A phenylalanine on one helix of the target, a DUF4878 domain-containing protein, marks this binding site: two helices of a 63-residue minibinder meet around its ring.

Target sequence: MTKRIFSIFLIALVFISCNNNEKPTTAIDTGRLFIRTTLDGNFTDAEPLLYKDTINIELFDSYKNFYNSHISEADKKSYKESDYTINKYQDLNDSTAVINYSNSYMKKPMEVKIIRDKGEWKIDFKHTSAGNTSN

Starting binder: DEEALRRILSSMTEPARERALRVVRLLLEMGGRPIEEAPPETQEEIEQILNLIAPLYYLQNPQ

Modelled complex:
Amino acid sequence: MTKRIFSIFLIALVFISCNNNEKPTTAIDTGRLFIRTTLDGNFTDAEPLLYKDTINIELFDSYKNFYNSHISEADKKSYKESDYTINKYQDLNDSTAVINYSNSYMKKPMEVKIIRDKGEWKIDFKHTSAGNTSN
Amino acid sequence: DEEALRRILSSMTEPARERALRVVRLLLEMGGRPIEEAPPETQEEIEQILNLIAPLYYLQNPQ
Repeated sequence: MTKRIFSIFLIALVFISCNNNEKPTTAIDTGRLFIRTTLDGNFTDAEPLLYKDTINIELFDSYKNFYNSHISEADKKSYKESDYTINKYQDLNDSTAVINYSNSYMKKPMEVKIIRDKGEWKIDFKHTSAGNTSN
Repeated sequence: DEEALRRILSSMTEPARERALRVVRLLLEMGGRPIEEAPPETQEEIEQILNLIAPLYYLQNPQ
């Protein structure tokens, strides 16, 4: 009886140690994860990062629908294989940050706005932009 | 490219499409006047819609 209980605890500890699904704890890591997951077409992992107001949900659902309906599998693969570069990171205040980045597929500067909500950093998708430059 | 814009609009959720069509009407009524002349809430709605449309356009038409 005792050996079986000890073996179950050891197996459980191994499973716990293999669980790497951790939330990002900084604004920049939240932004990096959002950029990578959207490049991958992994909306299951991207969507939890959103600040869940009505507009962000509507616009992100529209983005997902377009990606799924109108982007060929070859283009999805090219998009997923692309890299990104962070051009600039700004802490605007204690609750707001902005990432300017480019990916090798679109080759356009884009911005991601990240806001702090209830102690967590979230993507404010409605204030994401493309083609934005500092000029 | 009108066909690219049509594909984007057809993919939008109904509420998002209604917002996009309202933005188009507002831009036409403004007749090329600067967006800064519009009320702040109108400016924000125009920016939010353009912020969706531009990345989707580039996703279809990579450089």

Every structure and every change in binding described here is computed, not measured. Each round makes mutations in the parent, the best binder so far.

Round 1. Do Q to D at position 48 and Q to R at position 60 make the modelled association less stable? In binder helix 3, Q48 contacts target I55 and K126, and Q60 rests on that phenylalanine, target F66.

Result: Yes, much less stable, so the parent stays. No reliable binding arrangement emerges, which leaves the cause open.

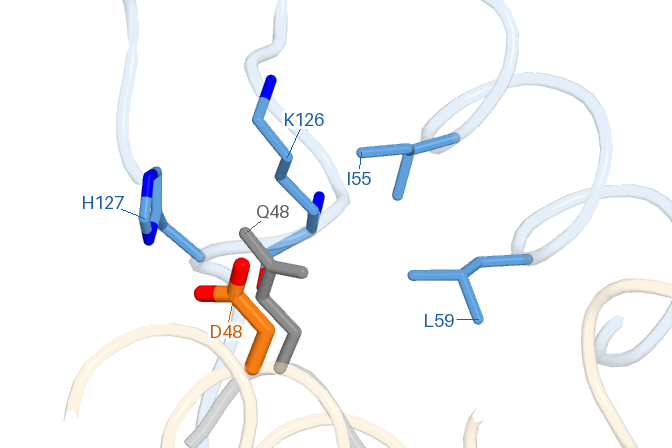
Q to D at position 48, with the old side chain gray, the new one orange, and target I55, L59, K126 and H127 blue. Here and below, any dashes link polar atoms that lie close in one sampled model; the description keeps to bonds found in a majority of the models.

Round 2. Would P to D at position 15 and Q to Y at position 48 give a better predicted binder? Binder P15, in helix 2, touches target E58, while Q48 meets target I55 and K126.

Result: No, a worse one. The binder shifts, with Y48 contacting target I55 and L59 and hydrogen-bonding to target E58. Binder D15 holds no lasting contact, perhaps because that glutamate repels it.

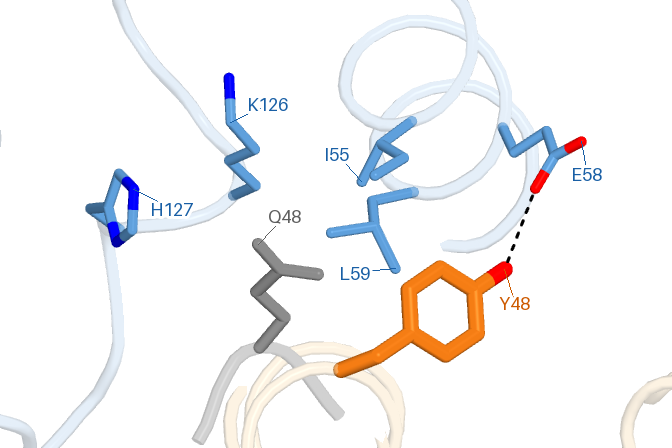
Q to Y at position 48, with target I55, E58 and L59.

Round 3. Are A to L at position 16 and Q to E at position 48 bad news for predicted binding? Binder A16, in helix 2, touches target E58, and Q48 lies against target I55 and K126.

Result: Yes, bad news. Binder E48 keeps both neighbours and L16 adds target L59, but binder M12 and T13 lose their hold on target S62 and D61. The larger leucine may displace their loop.

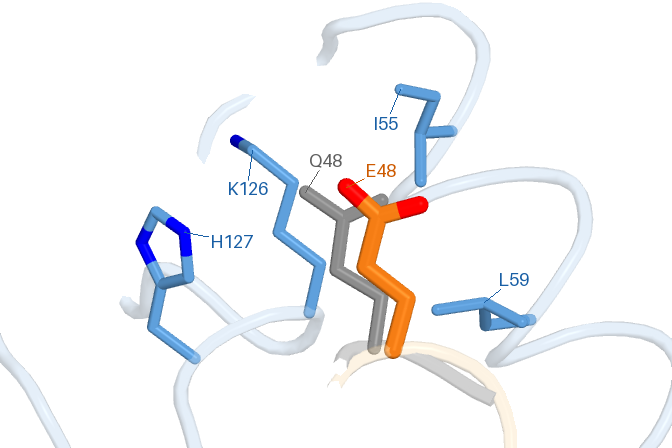
Q to E at position 48, with target I55 and K126.

Round 4. Is predicted binding stronger, weaker or unchanged with M to F at position 12 and Q to R at position 48? Binder M12 touches target S62, and Q48 touches target I55 and K126.

Result: Much weaker. Binder F12 retains its contact, but R48 loses target I55, and hydrogen bonds to target K126 and H127 disappear elsewhere. Arginine may sit poorly beside the positively charged lysine.

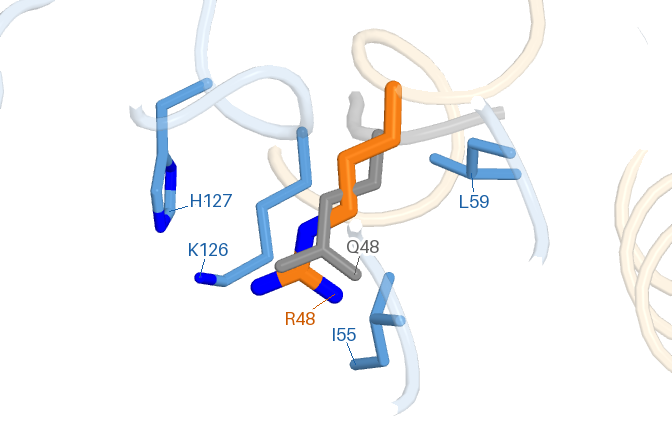
Q to R at position 48, with target I55, K126 and H127.

Round 5. What is the net predicted effect of L to N at position 52 and L to I at position 56? In helix 3, binder L52 nestles against target L59, Y63 and F125, and L56 against target Y63 and F66.

Result: A large loss in binding, with no dependable placement of the binder. Polar asparagine probably suits this oily patch poorly, though isoleucine's different branching may also matter.

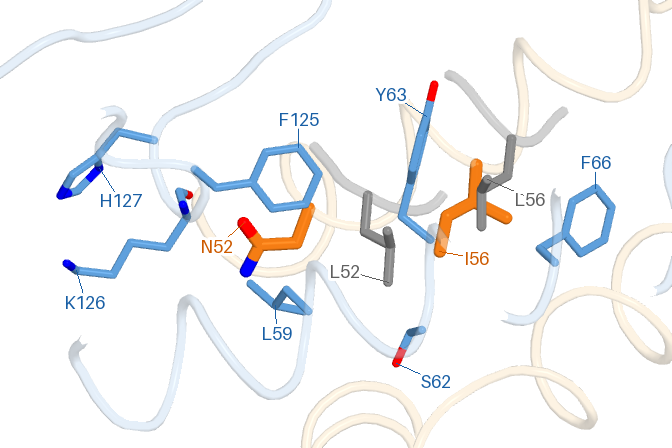
L to N at position 52 and L to I at position 56, with target L59, Y63, F66 and F125.

Round 6. Do A to Y at position 16 and Q to Y at position 63 destabilize the modelled complex? Binder A16 touches target E58, and Q63, at the chain's end, touches target K108.

Result: Yes, greatly. The binder's position becomes uncertain, so crowding by the bulky ring at position 16 is only a guess.

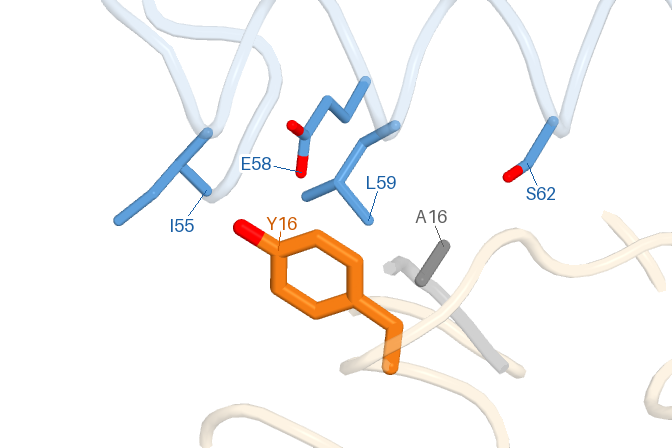
A to Y at position 16, with target E58, L59 and S62.

Round 7. Would S to L at position 11 and R to L at position 19 yield a better predicted binder? Binder S11, in helix 1, hydrogen-bonds to target N65 and H70, while R19, in helix 2, forms a salt bridge with target E58.

Result: No, a far worse one, without a trustworthy bound structure. Leucine's side chain can form neither hydrogen bonds nor salt bridges, a plausible cause.

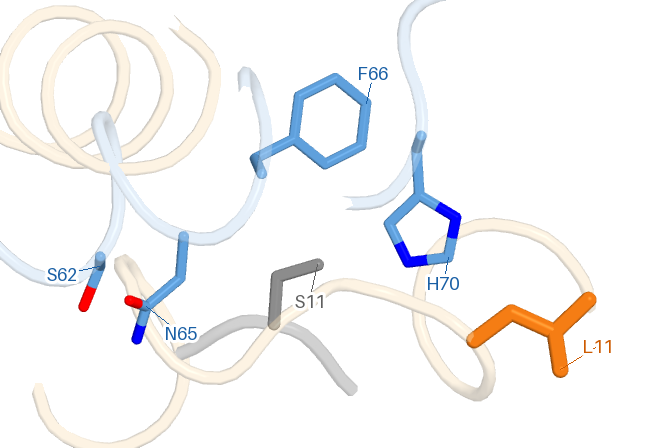
S to L at position 11, overlaid on the parent's pose, with target N65, F66 and H70.

Round 8. Are P to R at position 15 and E to T at position 44 bad news for computed binding? Binder P15 contacts target E58, and E44, in helix 3, hydrogen-bonds to target H127.

Result: Yes, very bad news. Binder R15 gains a salt bridge to target E58, but T44 only grazes target H127. Losing the hydrogen bond, or proline's rigidity, may outweigh the new charge pair.

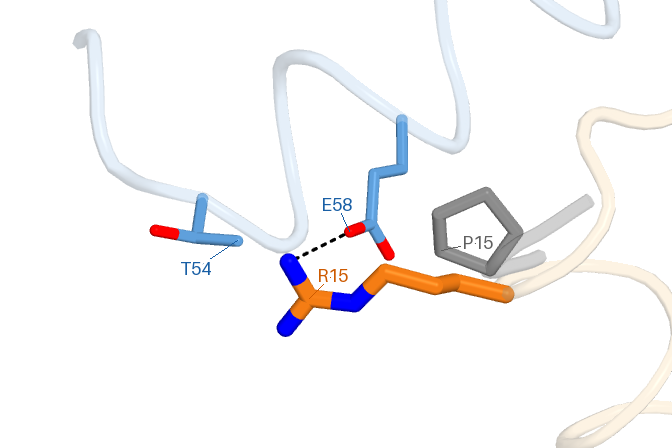
P to R at position 15, with target T54 and E58.

Round 9. Is predicted binding stronger, weaker or unchanged with T to D at position 42 and Y to Q at position 58? In helix 3, binder T42 has no regular target partner, while Y58 leans on target M106 and K108.

Result: Stronger, and both mutations enter the parent. Binder Q58 keeps those neighbours and adds hydrogen bonds to the backbone of target K107 and K108. These may explain the gain, since binder D42 still has no partner, but neither mutation is tested alone.

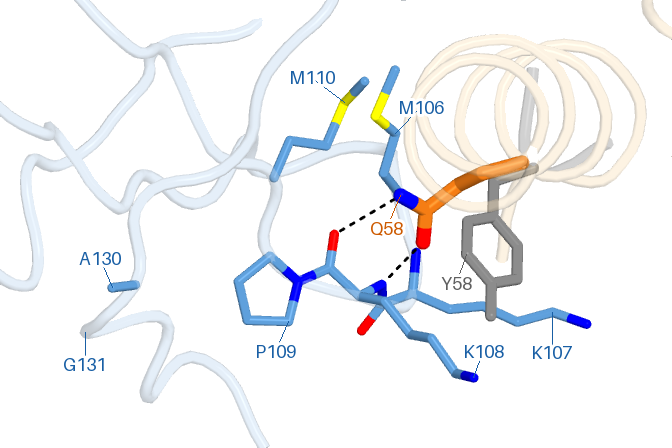
Y to Q at position 58, with target M106, K107 and K108.

Round 10. What net effect is predicted for E to Q at position 44 and L to D at position 59? Binder E44 hydrogen-bonds to target H127, and binder L59, in helix 3, sits among target Y63, Y79 and M106.

Result: A large loss in binding, and no convincing complex. Burying a charge among these largely nonpolar side chains is probably costly.

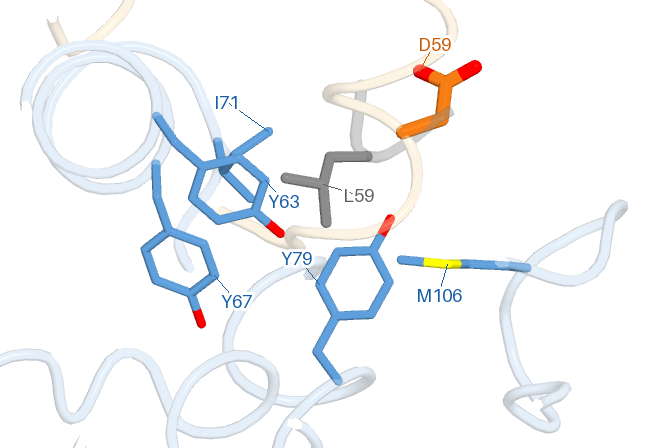
L to D at position 59, overlaid on the parent's pose, with target Y63, Y79 and M106.

Round 11. Do E to D at position 44 and L to F at position 56 make the modelled association less stable? Binder E44 engages target H127, and L56 contacts target Y63 and F66.

Result: Yes, far less stable. The binder cannot be placed reliably; a rigid ring may fit badly against the two target aromatics.

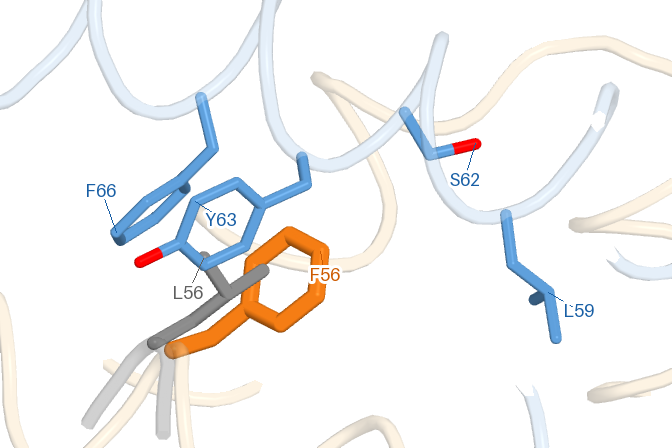
L to F at position 56, with target Y63 and F66.

Round 12. Would P to G at position 55 and Q to D at position 58 give a better predicted binder? Binder P55, in helix 3, touches target M110, while Q58 contacts target M106 and bonds to the backbone of target K107 and K108.

Result: Yes, a better one, which becomes the parent. Binder D58 keeps target M106 and trades the backbone bonds for a salt bridge with target K108, while G55 just brushes target A130. Binder Q60 gains a hydrogen bond to the backbone of target H70. Both charge pairing and removing a proline from within the helix could contribute.

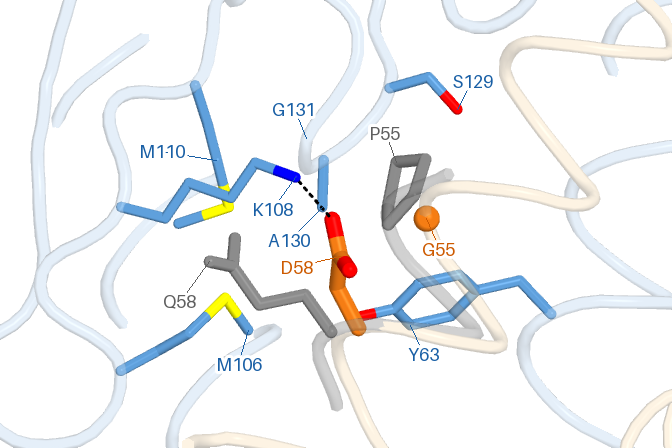
Q to D at position 58 and P to G at position 55, with target M106, K108, M110 and A130.

Round 13. Are A to L at position 16 and L to Y at position 56 bad news for predicted binding? Binder A16 lightly touches target E58, L59 and S62, and L56 rests on target Y63 and F66.

Result: Yes, very bad news. Binder L16 settles on target L59, and Y56 adds target S62 and a hydrogen bond to the backbone of target Y63. However, binder R19 loses its salt bridge, suggesting that the added bulk disturbs the fit.

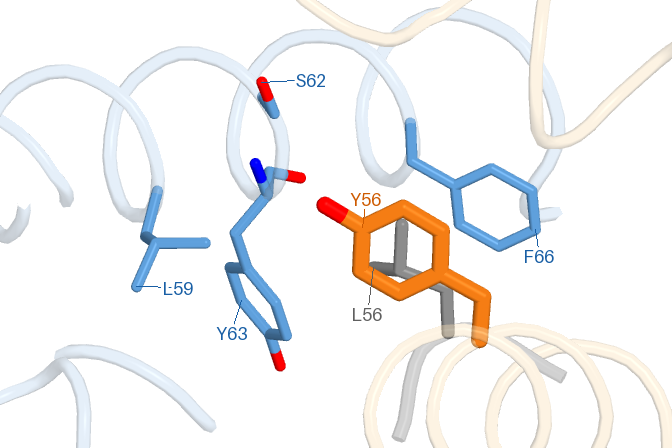
L to Y at position 56, with target S62, Y63 and F66.

Round 14. Is computed binding stronger, weaker or unchanged with E to D at position 44 and L to M at position 56? Binder E44 now only skims target H127, while L56 contacts target Y63 and F66.

Result: Essentially unchanged, so the parent stays. Binder D44 lacks a lasting contact, and M56 keeps both aromatics and adds target S62. Flexible methionine seems to fit. D44 also appears in round 11, which points to phenylalanine as the problem there, although the parents differ.

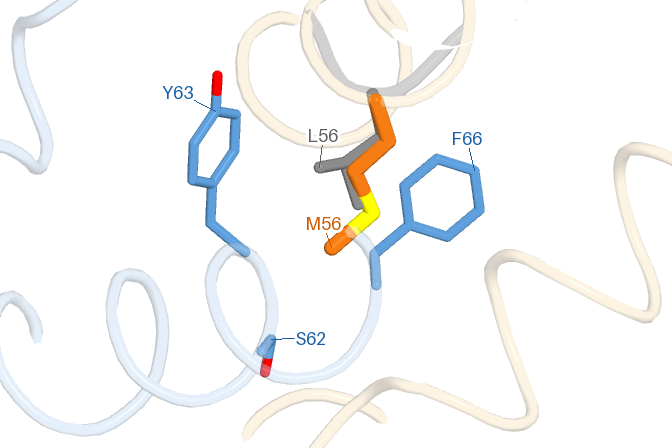
L to M at position 56, with target S62, Y63 and F66.

Round 15. What is the net predicted effect of L to Y at position 56 and P to R at position 62? Binder L56 meets target Y63 and F66, and P62, in the tail, lies on target Y105 and M106.

Result: A large loss in binding, with no well-defined complex. A ring at position 56 is again suspect, though losing the proline may also hurt.

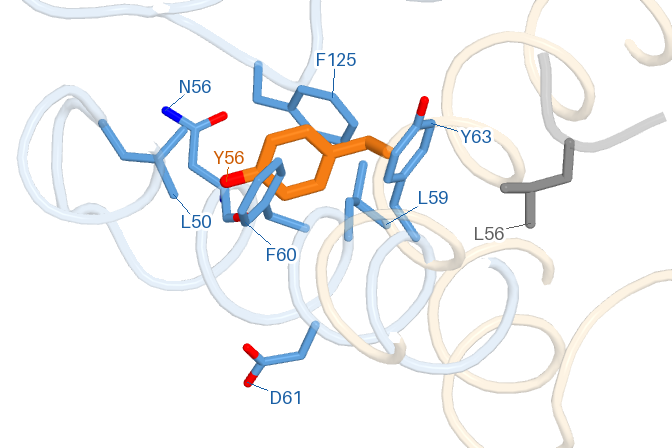
L to Y at position 56, overlaid on the parent's pose, with target L59, Y63 and F125.

Round 16. Do D to T at position 42 and L to M at position 59 destabilize the modelled complex? Binder D42 has no consistent contact, while binder L59 sits among target Y63, I71 and Y79.

Result: No, stability is about the same, and the parent is kept. Binder T42 remains unengaged, and M59 additionally reaches target F66 and Y67. The pocket apparently accepts either hydrophobic chain, and extra contacts need not bring a gain.

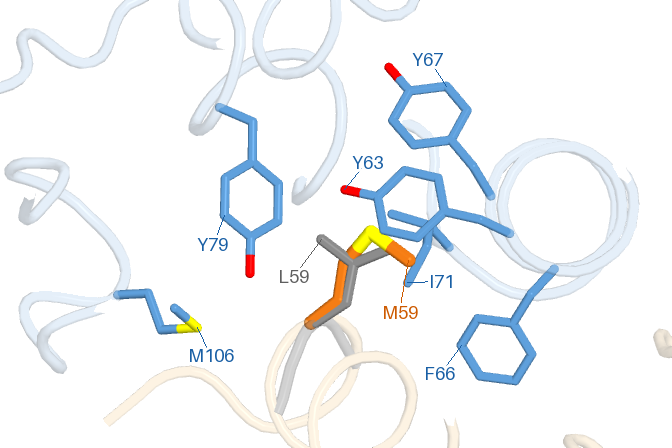
L to M at position 59, with target Y63, F66, Y67, I71 and Y79.

Round 17. Would R to Y at position 7 and D to P at position 58 yield a better predicted binder? Binder R7, in helix 1, touches target H70, while D58 touches target M106 and pairs with target K108.

Result: No, a far worse one. Binder Y7 adds target F66 and a hydrogen bond to the backbone of target H70. Binder P58 keeps target M106 and makes a backbone hydrogen bond to target Y79, but the salt bridge is gone. That loss, or proline straining the helix, may be responsible.

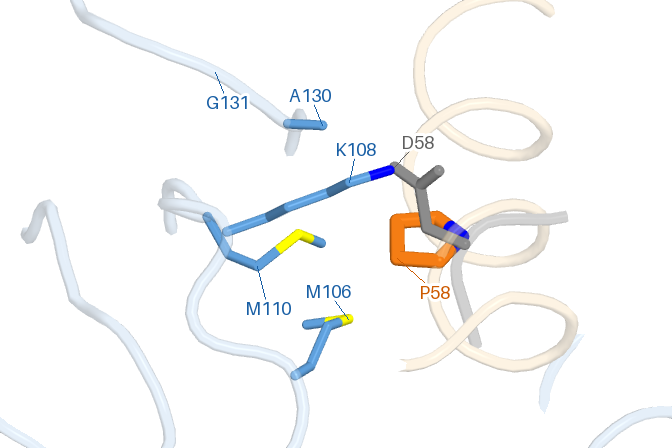
D to P at position 58, with target M106 and K108.

The best design comes from round 12 and is predicted to bind far better than the start. Overall, it carries T to D at position 42, P to G at position 55 and Y to D at position 58.

Final binder: DEEALRRILSSMTEPARERALRVVRLLLEMGGRPIEEAPPEDQEEIEQILNLIAGLYDLQNPQ

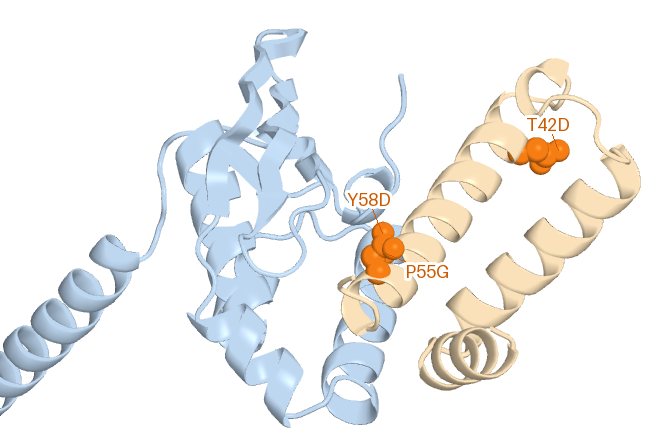
The whole final complex, with the target pale blue, the binder pale orange and side chains that differ from the start as orange spheres.

The predictions favor a binder whose helix 3 offers medium-sized hydrophobic side chains: leucine at 52 against target L59 and F125, leucine or methionine at 56 against target Y63 and F66, and either at 59 against target Y63, I71 and Y79. Beside this core, they favor aspartate at 58, paired with target K108, together with glycine at 55. Polar contacts complete the interface, with binder S11 at target N65 and H70, binder R19 at target E58, and binder Q48 at target K126.

The predictions argue against rings at binder position 56, bulk at 16, asparagine at 52, aspartate at 59, proline at 58, and leucines at 11 and 19. Every variant replacing binder Q48 also fares worse. Because all mutations come in pairs, each of these single-position preferences remains an inference.